The site on this arsenate reductase posed a mixed chemical problem. Glutamates and glutamines lay beside leucines and a methionine on a largely helical surface, with a loop offering backbone groups for hydrogen bonding. A nanobody had to accommodate charged, polar and oily groups within one footprint. All structures and outcomes described here were computed, and none was tested in the laboratory.

Target sequence: MYTLIGYKPCSTCRAIEKNLKNLDLPYQYREITEDVPSGKELWQWYQASGESSIKRIMNTSGTLYRELNMKSQLAGRSEQEQLELIAQDGMLIKRPILLTPSGQVYIGKKVAEFLEEMRQGEESSS

Starting nanobody: QVQLVESGGGLVQPGGSLRLSCAASGSLARIKVVGWYRQAPGKQRELVAHISRDGFAKYADSVKGRFTISRDNAKNTVYLQMNSLKPEDTAVYYCNEVTLLTLLRGGFGVDDDQSWGQGTQVTVSS

Modelled complex:
């Protein structure tokens, strides 16, 4: 069972849902603004993703992030404190996020890249 | 809406201890961050301790090492254990959710859109 963390108004997130359905991958959907990930969840997902920076799980280009001057607000804080602050509003969190059954985590553009690799592998074996 | 009710205040000698309770009328898990505030006569209300859903706790410098905040989501209660009490700790203590804006302002923030309970009086006097 995959888990897609997304935002319904986001066209990228909707495209990912369509790709999951076309690949017949069973998944559950989690709306990022209604069921906001906790700081602990964000830390665990960041670790599992292998990303080089916790900023990769933050919506740094987002309007709320810029309006609150979050770059400056987060400076000097520990990574745990930064993720606890980000977890206060789902619009501060990067989407989409894909959790795989094997415990791998893909964030942002890596989600589409993962699904494209699966699509290409399926076509080669058929 | 979840309502929070304070209890456990009283009169105590310097060096004494008190345990405050903050009971939620509904699911405490719906509140991302719960904090204990205090307000002494003629002073503004200040955040002295707060705790996330995951148990990540932070304290004002004035209470570090003396106060411990804890959160029991199953019992819908947040506690403040206050040890080594000083006359300067005399105040009305309140529990409430802690907004992102308050966290970014270091625990001194706008409280004009929040509703507050009656609080619980703590008096430290010989």
């Amino acid at each position: 069972m995959y888990t897609l963390i997304g935002y319904k108004p986001c066209s990228t997130c909707r495209a990912i849902e369509k790709n999951l359905k076309n690949l017949d991958l069973p998944y559950q959907y989690r709306e990022i603004t209604e069921d906001v990930p906790s700081g602990k969840e964000l830390w665990q997902w960041y670790q599992a993703s292998g990303e080089s920076s916790i900023k990769r799980i933050m919506n740094t280009s987002g309007t709320l992030y810029r309006e609150l001057n979050m770059k400056s607000q987060l400076a000097g804080r520990s990574e745990q404190e930064q993720l606890e602050l980000i977890a206060q509003d789902g619009m501060l969190i990067k989407r989409p996020i894909l959790l795989t059954p094997s415990g791998q985590v893909y964030i942002g553009k890596k989600v589409a890249e993962f699904l494209e690799e699966m699509r290409q592998g399926e076509e080669s074996s058929s | 809406q979840v309502q929070l009710v304070e209890s456990g205040g009283g009169l105590v000698q310097p060096g004494g201890s008190l345990r405050l309770s903050c009971a939620a009328s509904g699911s405490l898990a719906r509140i991302k961050v719960v904090g204990w505030y205090r307000q002494a006569p003629g002073k503004q209300r200040e955040l002295v301790a707060h705790i996330s859903r995951d148990g990540f706790a932070k304290y004002a410098d004035s209470v570090k090492g003396r106060f411990t905040i804890s959160r029991d989501n199953a019992k819908n209660t947040v506690y403040l254990q206050m040890n080594s009490l000083k006359p300067e700790d005399t105040a009305v203590y309140y529990c409430n959710e802690v907004t992102l804006l308050t966290l970014l302002r270091g625990g001194f923030g706008v409280d004009d859109d929040q509703s507050w309970g009656q609080g619980t009086q703590v008096t430290v006097s010989s």

Residues are numbered sequentially along each chain, without an antibody numbering scheme. In the starting model, the binder's CDR1 placed Lys32 against the target's Val36 and Gln88. CDR2 reached from the target's Val36 to Lys40 across to its Gln80, Glu81 and Glu84, while CDR3 laid leucines against its Met70, Gln73, Leu85 and Gln88. Each candidate was built from, and compared with, the best design so far, called the working design.

## Candidate 1: A57T

The CDR2 edit A57T left predicted affinity essentially unchanged. Neither alanine nor threonine made lasting contact with the target, so the added hydroxyl had no evident partner there. The edit was not kept.

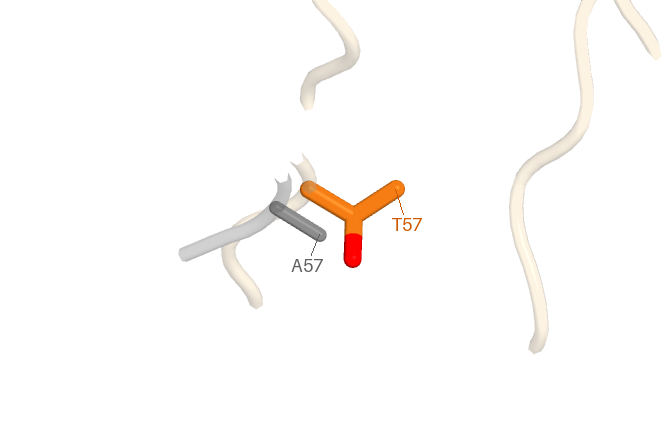
A57T is shown with no target residue near enough to draw; in all close-ups, the old side chain is gray, the new one orange and target residues blue. Only one of the repeated predictions is pictured each time, with dashes for its possible hydrogen bonds; the text follows the consensus of the predictions, so the two can differ.

## Candidate 2: D54N and F56L

With D54N and F56L in CDR2, the modelled interface deteriorated sharply. The binder's Asp54 had hydrogen-bonded to the target's Ser38 and the backbone of Lys40, while its Phe56 had rested on the target's Gln80, Glu81 and Glu84. The edited nanobody could not be placed reliably, so its contacts were unknown. Neither edit could be blamed alone, and both were dropped.

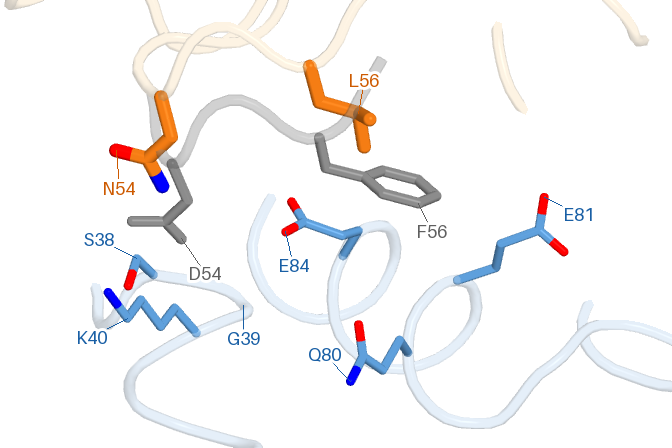
D54N and F56L are shown with the target's Ser38, Gly39, Lys40, Gln80, Glu81 and Glu84.

## Candidate 3: V33T

V33T, in CDR1, was expected to give a stronger binder. Valine had only grazed the target's Gln88, whereas threonine formed a hydrogen bond with it. Threonine resembles valine with one methyl replaced by a hydroxyl, so it probably satisfied the glutamine amide without needing more room. The binder's Leu100 also gained contact with the target's Leu68. This candidate became the working design.

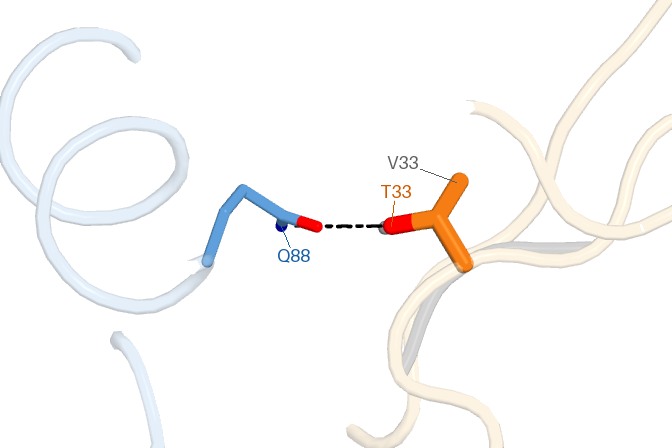
V33T is shown beside the target's Gln88.

## Candidate 4: Q114R

Q114R, in CDR3, made no appreciable difference to the modelled interface. Neither glutamine nor arginine engaged the target steadily, and the added positive charge found no acidic partner on it. The working design kept Gln114.

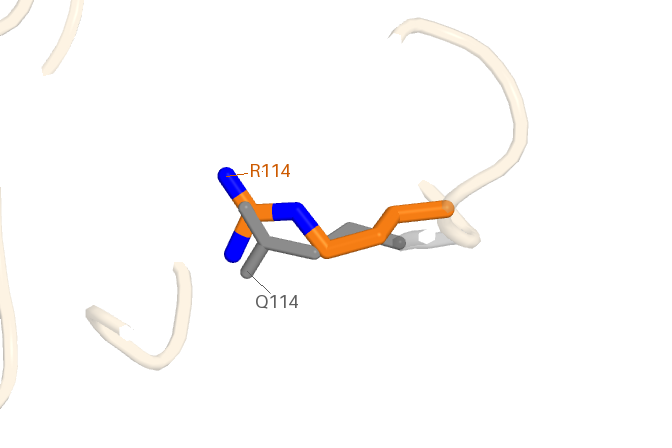
Q114R is shown with no target residue close enough to draw.

## Candidate 5: T33Y

The CDR1 edit T33Y was expected to reduce affinity greatly. It removed the threonine that bonded to the target's Gln88, and no dependable binding arrangement emerged. Tyrosine also has a hydroxyl, but carries it at the far end of a large ring, which was probably too bulky for a position that had accepted valine and threonine. Thr33 stayed.

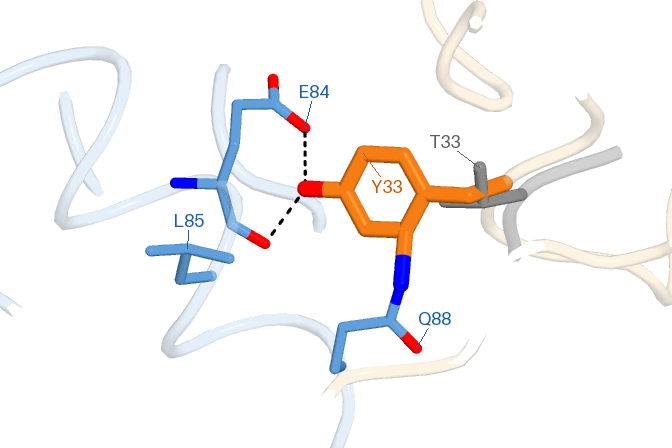
T33Y is shown with the target's Glu84, Leu85 and Gln88.

## Candidate 6: K32Y and L101S

Combining K32Y in CDR1 with L101S in CDR3 produced what was expected to be a much weaker binder. Lys32 had lain against the target's Val36 and Gln88. Tyrosine instead touched Ser38, Glu84, Ala87 and Gln88, and hydrogen-bonded to Glu84 and the Gly39 backbone. Meanwhile, the binder lost its light touch on the target's Leu68 at position 101, along with Leu100's contact there.

These contacts did not readily explain so large a decline, but they showed that a well-connected new residue need not mean a better design. Both edits were discarded.

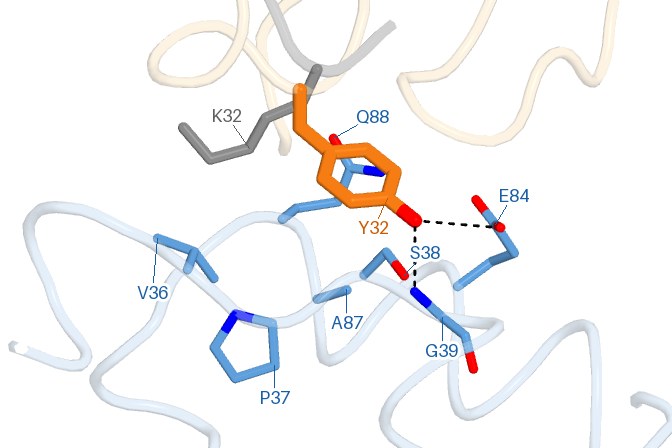
K32Y is shown with the target's Val36, Pro37, Ser38, Gly39, Glu84, Ala87 and Gln88.

## Candidate 7: D54S and G55D

The modelled interface improved with D54S and G55D in CDR2. The binder's Asp54 had bonded to the target's Ser38 and the backbone of Gly39 and Lys40, but its negative charge sat near that of the target's Glu84. Serine gave up the Ser38 bond, kept the backbone bonds, leaned on Lys40 and hydrogen-bonded to Glu84. The binder's Phe56 also regained a contact with the target's Glu81 that the starting model had shown.

Turning a likely repulsion into a hydrogen bond was a plausible explanation. Position 55 made no stable target contact before or after, although Asp55 could have influenced the loop's shape, and the edits were never separated. Both entered the working design.

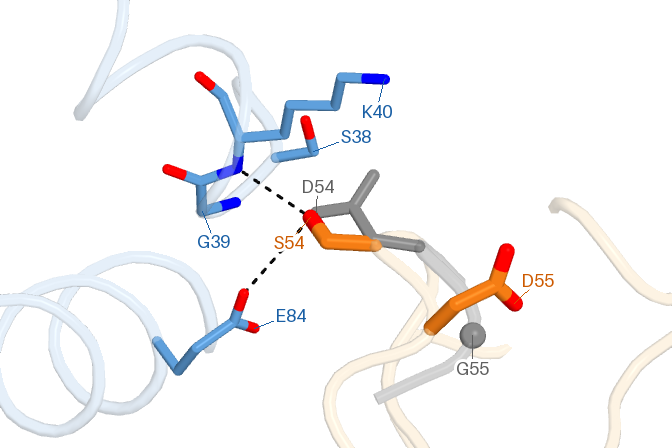
D54S and G55D are shown with the target's Ser38, Gly39, Lys40 and Glu84.

## Candidate 8: A29S and G109V

A candidate carrying A29S in CDR1 and G109V in CDR3 was expected to bind about as well as the working design. Neither position held on to the target before or after, illustrating that a CDR residue need not belong to the interface. Neither edit was retained.

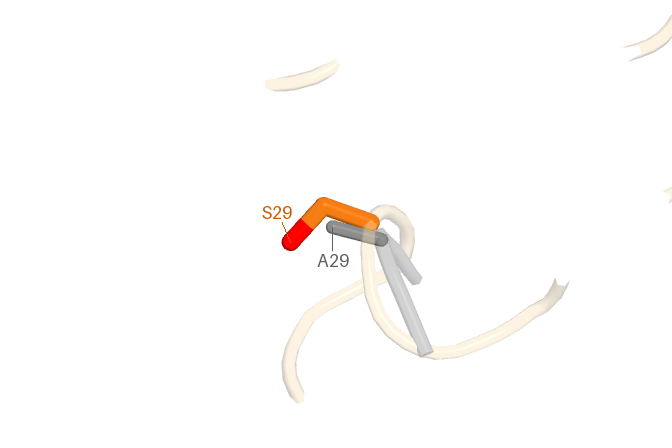
A29S is shown without target residues, as none is near enough.

## Candidate 9: F56L and L103N

Predicted affinity fell steeply with F56L in CDR2 and L103N in CDR3. The binder's Phe56 had covered the target's Gln80, Glu81 and Glu84, and its Leu103 had nestled against the target's Leu85 and Gln88. The new complex was too uncertain to interpret. Losing a broad ring or making a hydrophobic contact polar could each have been costly, and the pair was rejected.

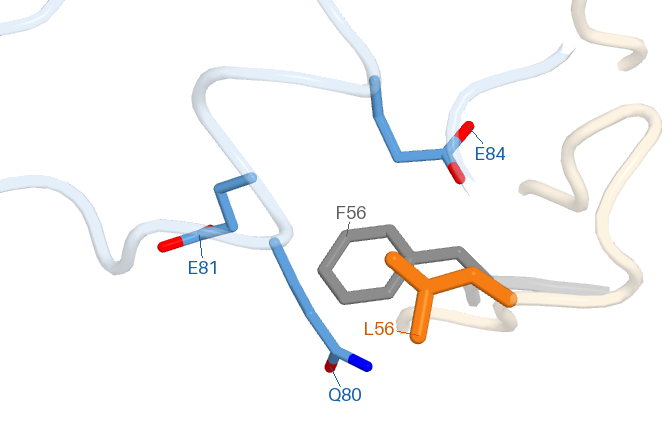
F56L is shown with the target's Gln80, Glu81 and Glu84.

## Candidate 10: A57T and L101R

Together, A57T in CDR2 and L101R in CDR3 were expected to have little effect on affinity. Position 57 again stayed clear of the target. Arginine lost Leu101's marginal contact with the target's Leu68, and the binder's Arg53 lost a hydrogen bond to the target's Pro37 backbone. Leucine therefore seemed dispensable at 101, hinting that K32Y had mattered in candidate 6, though serine and arginine need not behave alike. The working design was unchanged.

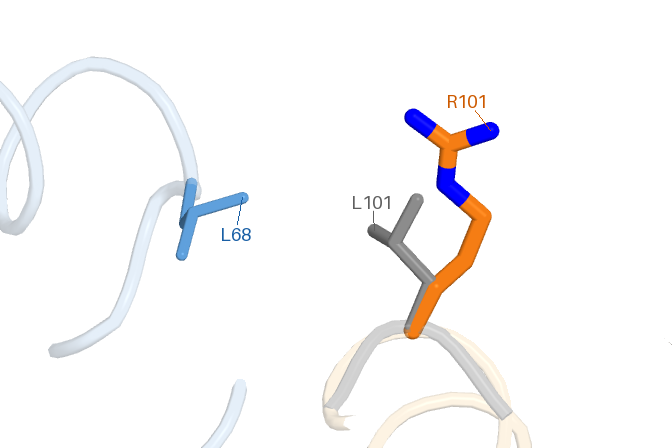
L101R is shown beside the target's Leu68.

## Candidate 11: S52R and L103E

S52R in CDR2, paired with L103E in CDR3, was expected to make a far weaker binder. The binder's Ser52 had hydrogen-bonded to the target's Glu84, and its Leu103 had contacted the target's Leu85 and Gln88. No trustworthy placement was found afterwards. Arginine might have been too large despite its complementary charge, or glutamate might have been ill suited to lying against a leucine. Both were set aside.

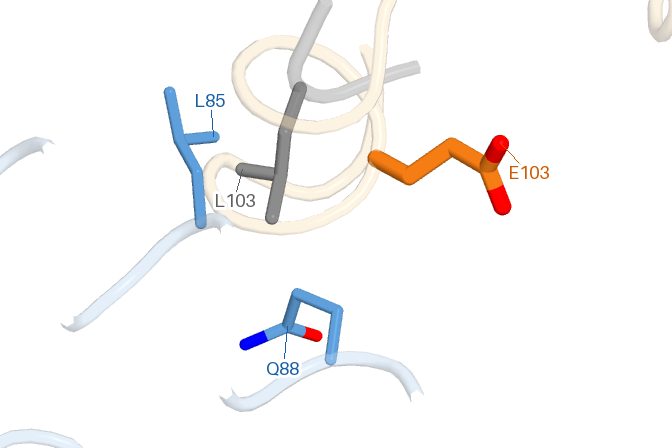
L103E is shown with the target's Leu85 and Gln88.

## Candidate 12: F56D

On its own, the CDR2 edit F56D made the modelled interface deteriorate severely. Phenylalanine had spread over the target's Gln80, Glu81 and Glu84, whose side chains offer nonpolar carbons beneath their polar tips. Aspartate lost that packing and brought negative charge close to Glu84. The binder's Lys58 also lost its salt bridge to the target's Glu81, and moving away from the like-charged target Arg77 evidently did not compensate. Lost packing and acid repulsion probably both contributed, and Phe56 remained.

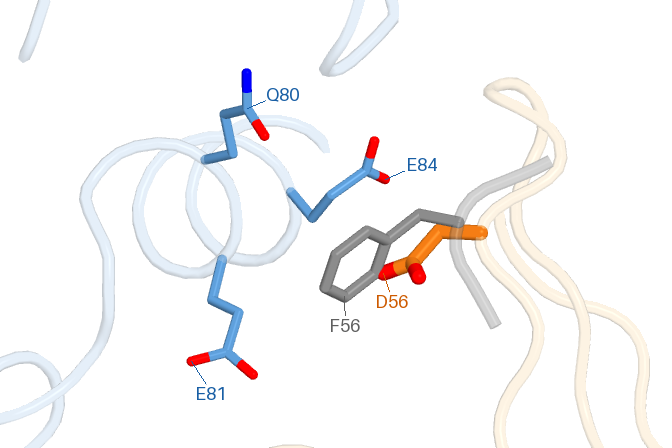
F56D is shown with the target's Gln80, Glu81 and Glu84.

## Candidate 13: R53L and F56V

A large reduction in affinity was expected from R53L and F56V in CDR2. Leucine still touched the target's Ser38 but lacked Arg53's hydrogen bonds to the Val36 and Pro37 backbone. Valine reached only Glu84, leaving Gln80 and Glu81 uncovered. Elsewhere, the binder's Leu104 backbone gained a hydrogen bond to the target's Arg77, and its Lys58 no longer sat near that arginine. The losses apparently outweighed these gains, though each edit's share was unknown. Neither was carried forward.

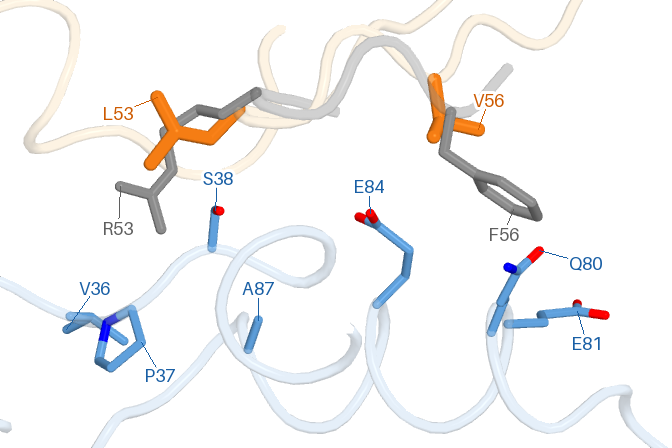
R53L and F56V are shown with the target's Val36, Pro37, Ser38, Gln80, Glu81, Glu84 and Ala87.

## Candidate 14: Q114L

After Q114L in CDR3, the modelled interface was neither better nor worse. Leucine, like glutamine and arginine before it, formed no persistent target contact, suggesting that the chemistry here mattered little. Gln114 was retained.

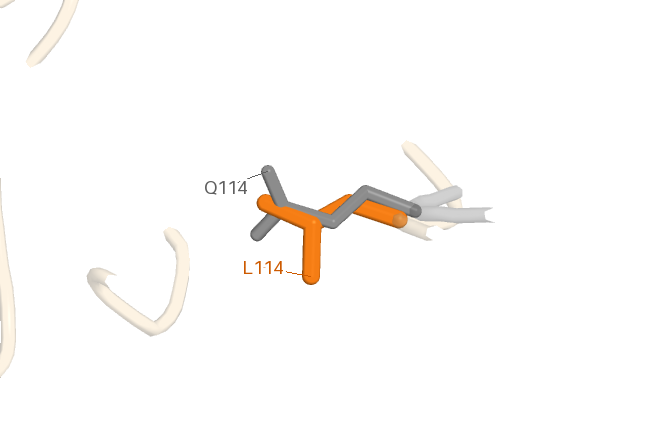
Q114L is shown with no target residue within drawing range.

## Candidate 15: S54G and F56N

The CDR2 edits S54G and F56N were expected to weaken binding drastically. They removed the hydroxyl that bonded to the target's Glu84 and the ring that covered its Gln80, Glu81 and Glu84. The nanobody's position became too uncertain to assign contacts or divide the blame, and both edits were abandoned.

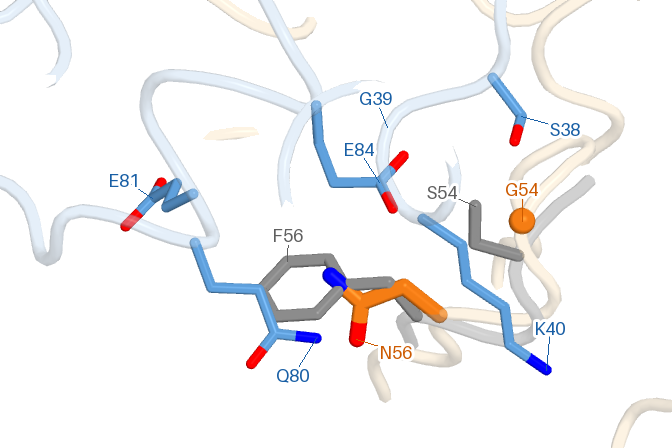
S54G and F56N are shown with the target's Ser38, Gly39, Lys40, Gln80, Glu81 and Glu84.

## The final design

The best design was candidate 7, carrying V33T, D54S and G55D. It was expected to be a much stronger binder than the starting nanobody, although confidence in its modelled interface was only moderate.

Final nanobody: QVQLVESGGGLVQPGGSLRLSCAASGSLARIKTVGWYRQAPGKQRELVAHISRSDFAKYADSVKGRFTISRDNAKNTVYLQMNSLKPEDTAVYYCNEVTLLTLLRGGFGVDDDQSWGQGTQVTVSS

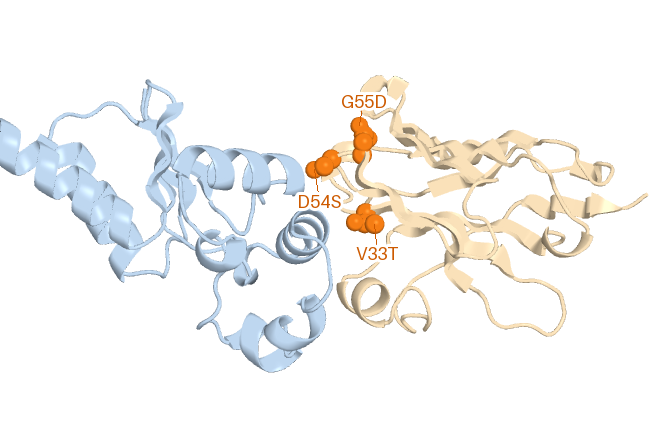
The final complex is shown with the target pale blue, the binder pale orange and side chains that differ from the start as orange spheres.

The predictions favored small hydroxyl side chains facing the target's polar helix residues: binder Thr33 for Gln88, and binder Ser52 and Ser54 for Glu84. They also favored phenylalanine at 56, over the target's Gln80, Glu81 and Glu84. Every candidate lacking that ring fared far worse, although only F56D was tested alone.

Around these, the favored design kept Lys32 against the target's Val36 and Gln88, Arg53 bonding to its loop backbone and Lys58 paired with its Glu81. The binder's Leu100, Leu103 and Leu104 supplied nonpolar contact across the target's Met70, Gln73, Leu85 and Gln88.

The predictions argued against a bulky residue at binder position 33 and against acidic side chains close to the target's Glu84. Less certainly, since these edits came in pairs, they disfavored tyrosine at 32, arginine at 52, leucine at 53 and polar residues at 103. Edits at 29, 57, 109 and 114, which lacked steady target contact, offered no predicted benefit.